How does a small protein hold on to a surface where greasy side chains are interspersed with glycines and exposed backbone? That is the problem posed by this site on a putative acetyltransferase from Smittium. Its loops and strands offer nonpolar surface to bury, along with peptide groups that need hydrogen-bond partners once water is pushed aside. All structures and binding effects here are computed, not measured.

The target sequence: MISGDLFHGGAPKLDSLRLKAIVLIHQMQSSYNDKEERVRLTKELLGTCGETNYLELYAYFDYDCGRVDIGNDVMFGPNVQIYTISHPLESHKSVSVLGFPRPIKIGDNVWIGGGAIILPGITIGNNSVVAAGSIVTKDVPENVVVAGNPAKFMKKIDK

The starting minibinder, 64 residues long: ESEVYKELREIAENIEDENIKKEFFRAVEQLEKQPGLEEILKSALTFPGPEGQLRFLKKFVPDN

Computed backbone of the complex, before any changes:
């Protein structure tokens, strides 16, 4: 819901959204053996979420109100971290807690290995794999494997 | 034999569901014939549970 416009991160409405997100993430961790409850909590936290998604334990979503859209049949390994807010490099804007929501879009049948980090504004194409431990700094095309820090093309996935 | 395929076979040996176990061994056998998958397949080890790991392996098994 938040556009790419600059916003003030300390605004009371944003603090309320952060608290709600923190509570939801805590509930997700407390529901580690209940796949249906985890899916329900994920949909409440995210912008849109397709069917049959699977979140492994301890996936982390940034509390800062950026939108994350996830397609169908997406798998997240443990400790995947998704960040949706960029902060300006100009010092006077950074010290005032300003941020830019940069929505993330993840397509269908995407696999994100454990420990991977997805930076703000990233689109990951259908059927792609982010190898474990990777730092995704650029959009990922469909049908590829990316790996490393920064993540780079490793292999095309043959159908 | 590289270490990733040894680890994947050890996982397969401990799978209780016989259908999943058979599919897992078959997938590993087919993937081992392909060069250059070792680093990619290490990501399968980060998913708990043999069903998820098998689905990951099958992304790289040719359909034909």

The binder meets the site with its third helix (Leu37, Ile40, Ser43, Thr46), a loop (Phe47, Pro48) and its fourth helix (Arg55, Phe56, Lys59, Phe60). Each candidate is built on and compared with the reference, the best design so far, which at first is this starting sequence.

What happens when F56L/F60W shrinks one aromatic side chain on the fourth helix and enlarges another? The pair is computed to be unfavorable. In the reference, binder Phe56 rests against the target's Trp111 and Val129, and Phe60 against its Val145 and Ile157. The candidate cannot be placed reliably on the target, so its contacts are unknown, and neither substitution can be blamed alone.

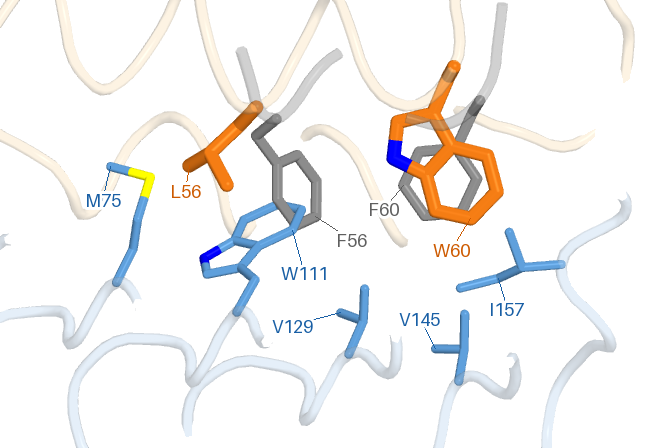
F56L/F60W, with old side chains in gray, new ones in orange, and target residues including Trp111, Val129, Val145 and Ile157 in blue. In every panel, a dashed line is a polar contact in that particular model; the description keeps to bonds found in a majority of the models.

How does F56Y/K59A fare? It is expected to be a weaker binder. Tyrosine adds a hydroxyl to the ring beside target Trp111 and Val129, while alanine removes a lysine that hydrogen-bonds to the backbone of target Asn109 and Asn127. Either could matter, but the modelled complex is too uncertain to say.

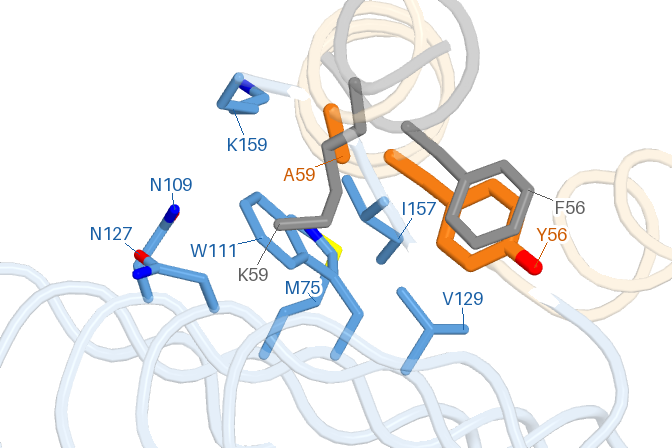
F56Y/K59A near target Asn109, Trp111, Asn127 and Val129.

And F47I/D63R, which alters the loop and the tail? This combination is computed to be unfavorable. Binder Phe47 lies against target Met75, Gly77 and Trp111, whereas Asp63 only grazes target Lys159. That makes the lost ring the likelier cause, though the substitutions come together and yield no trustworthy binding geometry.

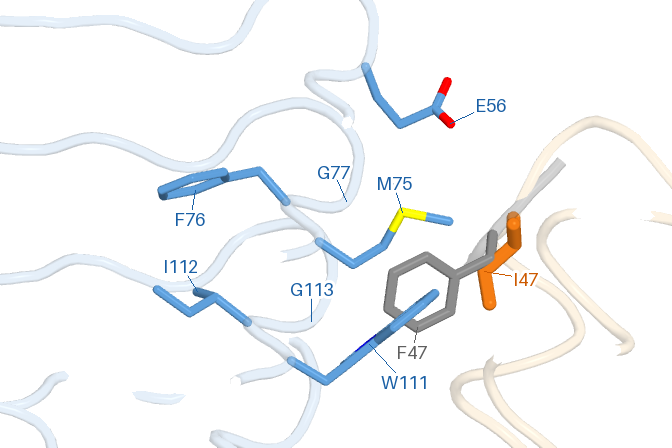
F47I with target Met75, Gly77, Trp111 and their neighbors.

What about the chemically modest S43A/D63N? The expected result is a weaker binder. Binder Ser43 hydrogen-bonds to the backbone of target Ala132, and alanine has no hydroxyl to offer there. Asparagine, meanwhile, removes a negative charge near target Lys159. With no dependable structure for the candidate, both remain possible explanations.

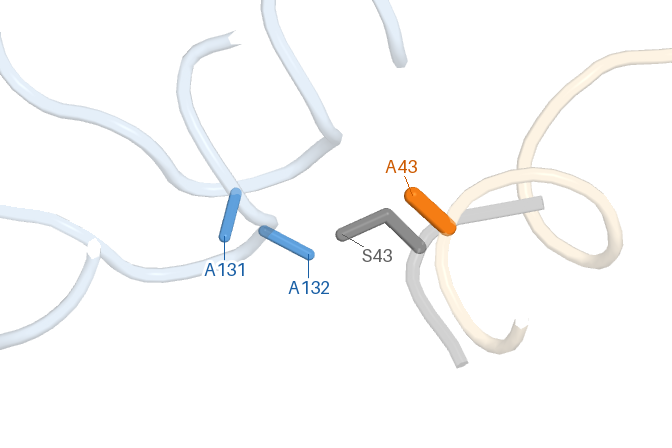
S43A beside target Ala131 and Ala132.

What does G52H do by giving a glycine in the fourth helix a side chain? It is computed to be strongly favorable. The glycine hardly reaches target Met75 and Trp111, but histidine settles against the target's Tyr54 and Met75. Binder Phe47 also gains contact with target Ile112 and Gly113. The new ring plausibly fills empty space and helps seat the neighboring loop. This candidate becomes the reference.

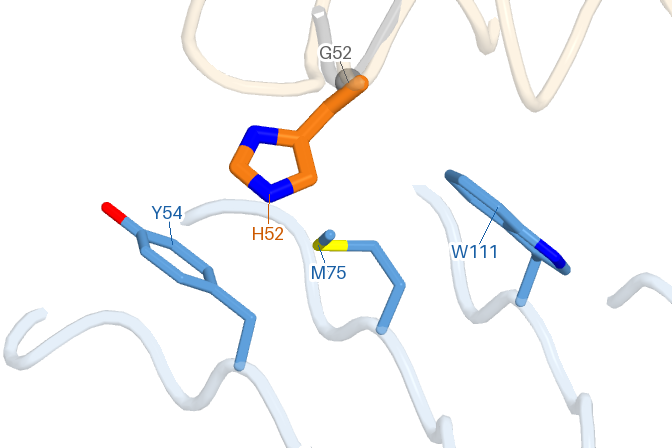
G52H among target Tyr54, Met75 and Trp111.

Can a flexible chain stand in for a ring, as in F56M? This candidate is expected to be a much weaker binder. Methionine keeps target Trp111 but trades Val129 for Met75. Other contacts shift too: binder Ser43 and Ala44 meet target Trp111, and Phe47 reaches target Tyr54 while losing Ile112 and Gly113. Binder Thr46 no longer packs against target Gly114. The Phe56 ring may therefore help hold the whole binding face in register.

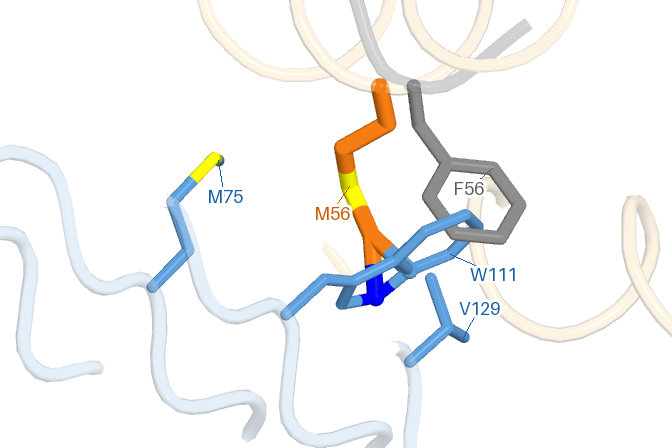
F56M with target Met75, Trp111 and Val129.

Does loosening the loop with P48G matter? Predicted binding is essentially unchanged. The proline's packing against target Glu56 gives way to a hydrogen bond from the glycine backbone to the same residue, perhaps an even exchange. The reference keeps its proline.

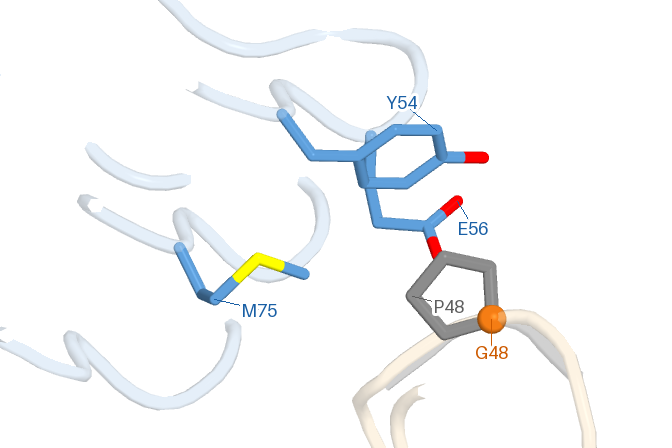
P48G near target Tyr54, Glu56 and Met75.

What comes of introducing two isoleucines with E39I/F47I? The pair is computed to be highly unfavorable. In the reference, binder Glu39 leans on target Met154, and Phe47 nestles among the target's Met75, Phe76, Gly77, Trp111, Ile112 and Gly113. A short, branched side chain probably cannot cover that surface as a flat ring does. However, no convincing complex emerges, and E39I may contribute.

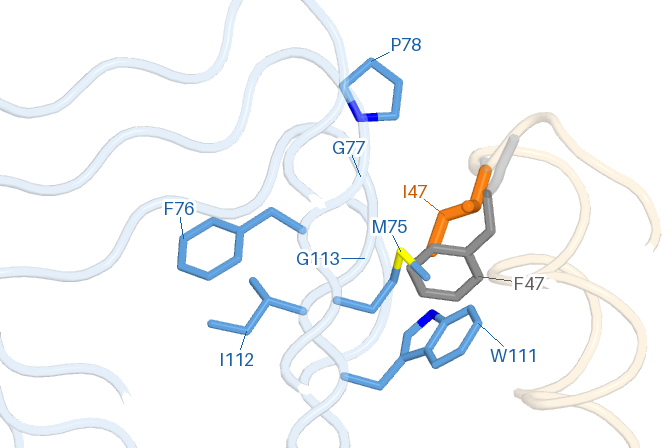
F47I against target Met75 to Pro78 and Trp111 to Gly113.

Is hydrophobic character enough when F47L/F60M removes two rings? A much weaker binder is expected. Both replacements are nonpolar, but they reshape the groups that meet the target's Met75 and Trp111 loops and its Val145 and Ile157 patch. The candidate's position on the target is unresolved. Shape seems to count at one or both sites.

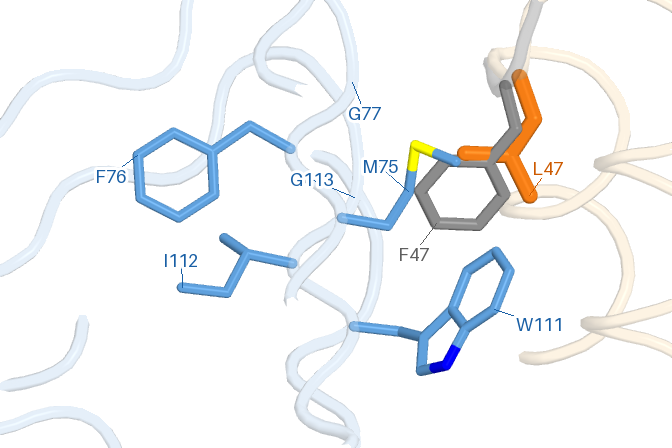
F47L with target Met75, Phe76, Trp111 and nearby residues.

Suppose position 47 stays aromatic while position 60 shrinks, as in F47Y/F60L? This is also computed to be very unfavorable. Tyrosine retains most of the old ring's neighbors but loses target Phe76, and binder His52 parts from target Tyr54. Leu60 gives up target Ile157 and only brushes Val145. Binder Lys59 gains a hydrogen bond to the backbone of target Asn109, apparently too little to offset the thinner packing. The two substitutions' effects cannot be separated.

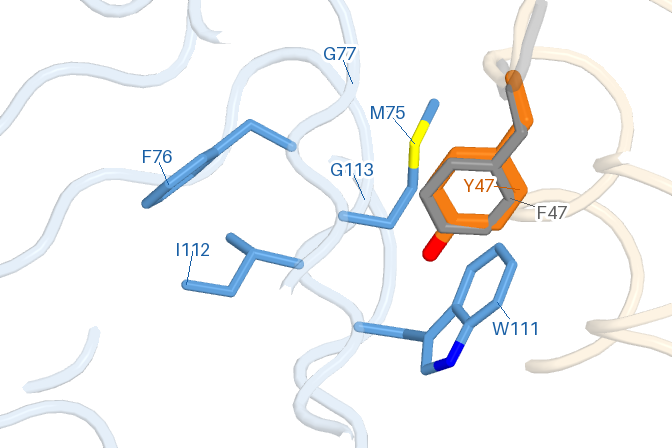
F47Y amid target Met75 to Gly77 and Trp111 to Gly113.

What if K59L swaps a charged side chain for a nonpolar one? The candidate is expected to be a stronger binder, and it becomes the reference. Leucine stays on target Trp111 but loses the lysine's contact with Val129 and its hydrogen bond to the Asn127 backbone. Binder Phe60, meanwhile, picks up target Lys155. That added packing might help, although the contacts do not clearly explain the gain.

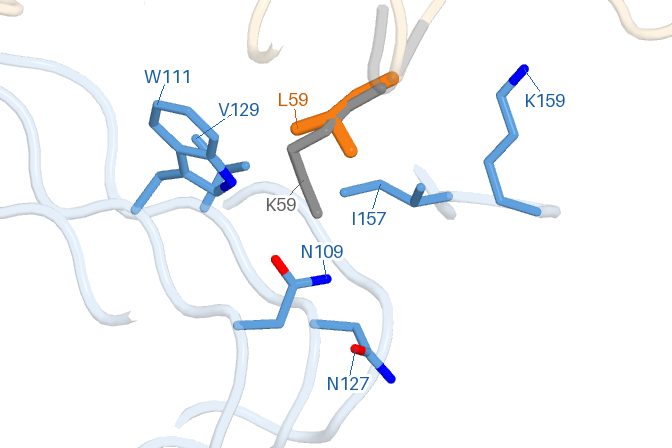
K59L near target Trp111, Asn127 and Val129.

How does the target take to R55Y/L59N? These substitutions are computed to be sharply unfavorable. Binder Arg55 and Leu59 both lie against target Trp111, and after the change no reliable arrangement is found. Arginine often pairs well with a tryptophan ring, and asparagine is short, polar and a poor helix former, so either substitution could be responsible.

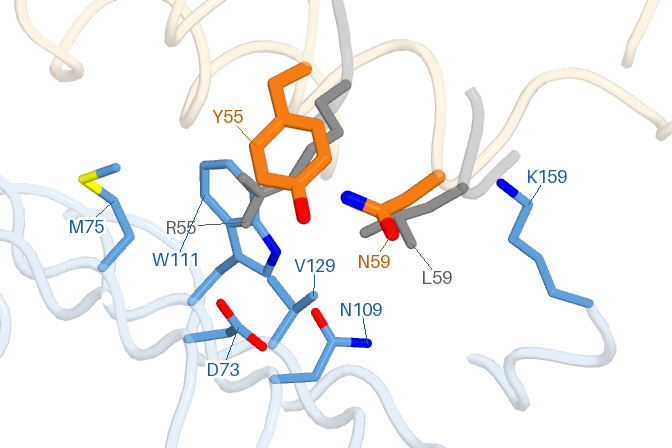
R55Y/L59N around target Trp111, with Asp73, Met75 and Asn109.

Does P48G behave differently in the Leu59 background? Once more the computed effect is about neutral. Here neither proline nor glycine keeps a consistent contact with the target, which suggests that this side chain contributes little. Pro48 stays.

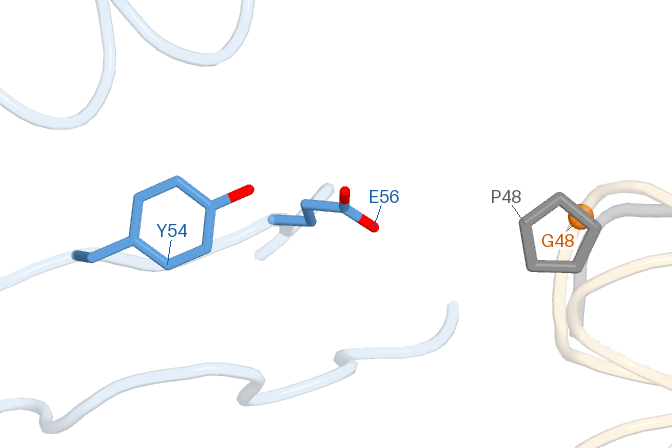
P48G beside target Tyr54 and Glu56.

What follows when S43T/L59K adds a methyl group at one position and restores lysine at the other? Together they are computed to be favorable, giving a new reference. Thr43 preserves the hydrogen bond to the backbone of target Ala132 and adds packing against Ala131 and Ala132. Lys59 touches target Trp111 as leucine did, and binder Phe60 loses target Lys155. Since this candidate differs from the earlier G52H reference only by S43T, and outranks it by way of K59L, threonine earns credit. Its methyl group probably fills a small gap.

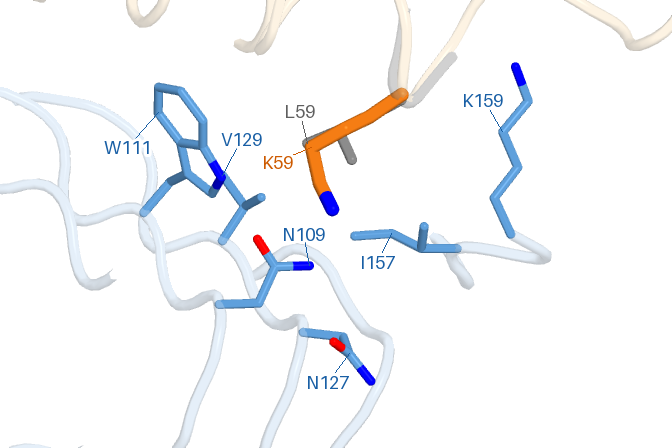
L59K with target Asn109, Trp111, Asn127 and Val129.

Does removing a charge with K58Q make a difference? Binding is expected to stay about the same, and Lys58 is retained. Both residues hydrogen-bond to target Lys159 through their own backbone, which would explain why the side-chain swap matters so little.

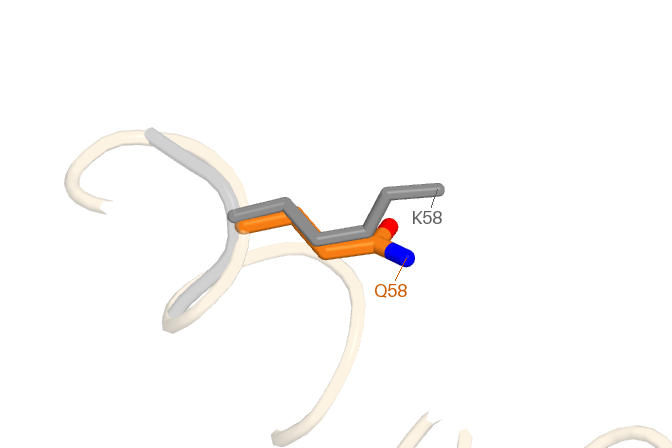
K58Q, with no target residue close enough to be drawn.

Is there room for the larger side chain of T43L? The substitution is computed to be strongly unfavorable. Leucine still touches target Ala132 but loses the hydrogen bond and the contact with Ala131. Binder Thr46 also lets go of target Gly114, and Glu39 of target Met154, although Lys59 regains the target's Asn109, Asn127 and Val129. The extra bulk and missing hydroxyl seem to unseat the third helix.

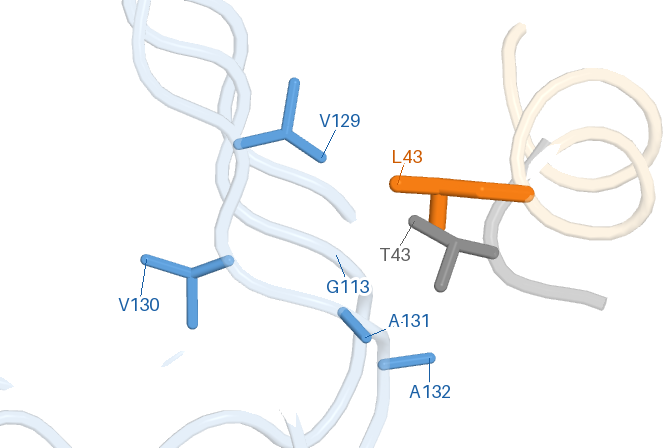
T43L near target Gly113, Ala131 and Ala132.

What does F47M do on its own? It gives what is expected to be a far weaker binder. Of the phenylalanine's broad set of neighbors across two target loops, methionine keeps only Trp111. Binder Thr43 also loses its packing against target Ala132. This single substitution is the most direct evidence that the ring matters, presumably because a rigid, flat face suits these glycine-containing loops.

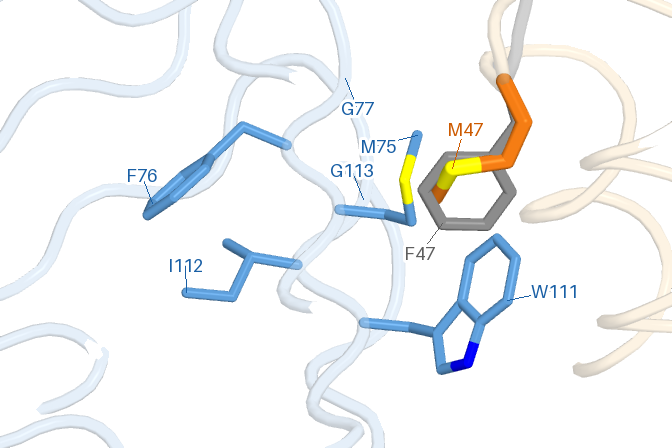
F47M with target Met75 to Gly77 and Trp111 to Gly113.

Could a long hydrogen-bond donor serve in the third helix, as in T43R? The change is computed to be highly unfavorable. Threonine sits snugly against target Ala131 and Ala132, while the arginine candidate has no well-defined placement. Taken with the leucine result, this suggests that there is little room at position 43.

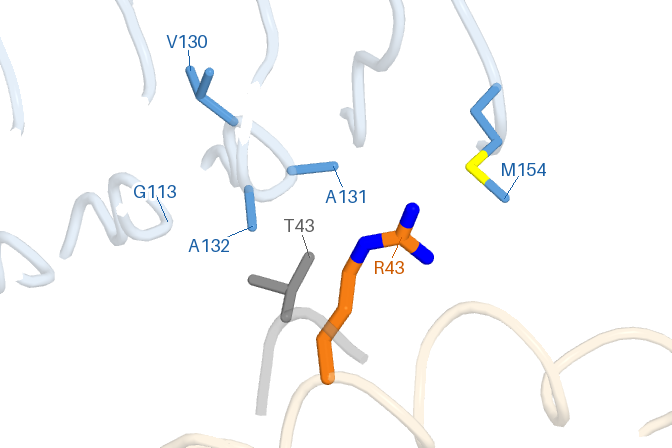
T43R near target Ala131, Ala132 and Met154.

How much does moving a methyl branch with I40L change things? A weaker binder is expected. Leucine keeps target Val145 and Met154 but loses Lys155, and binder Glu39 slips off Met154, while Lys59 gains target Val129. As the two side chains are isomers, their shape against these strands is the likely explanation.

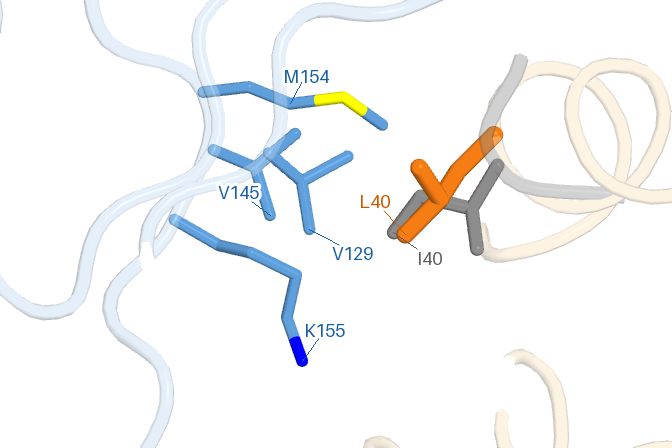
I40L with target Val129, Val145, Met154 and Lys155.

The best design overall carries S43T/G52H, with position 59 back to its original lysine. It is expected to be a much stronger binder than the starting design, and its interface is modelled with confidence.

Its sequence: ESEVYKELREIAENIEDENIKKEFFRAVEQLEKQPGLEEILKTALTFPGPEHQLRFLKKFVPDN

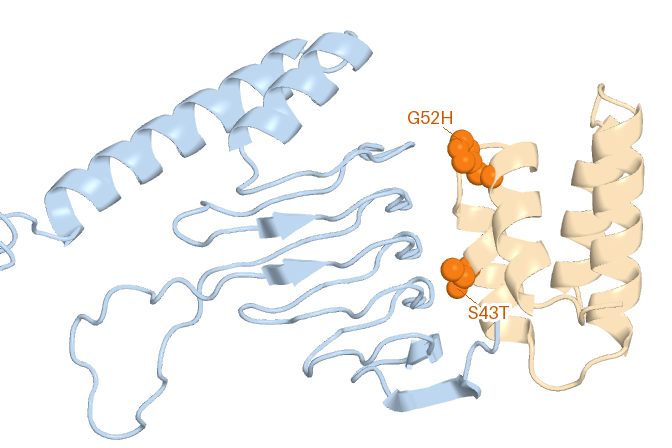
The final complex, with the target in pale blue, the binder in pale orange, and the side chains introduced by S43T/G52H as orange spheres.

So what does this target want from a binder? The predictions favor a phenylalanine at binder position 47, lying across the target loops that carry Met75 and Trp111, supported by histidine rather than glycine at 52, beside Met75. At 43 they favor a small hydroxyl-bearing residue, with threonine the best tried because it appears to combine packing with a hydrogen bond to the backbone of target Ala132. Binder Thr46 makes a similar bond to target Gly114, though it is never varied.

Around this center, the predictions prefer binder Phe56 against target Trp111 and Val129, and Ile40 against target Val145, Met154 and Lys155. Keeping the binder's Arg55 and Phe60 looks prudent, but that evidence comes only from paired substitutions. There is more freedom at 48, which tolerates glycine, at 58, which tolerates glutamine, and at 59, where leucine or lysine can lie on target Trp111. The changes to avoid, by these predictions, are bulky side chains at 43, loss of the rings at 47 and 56, and even the small change of shape from isoleucine to leucine at 40.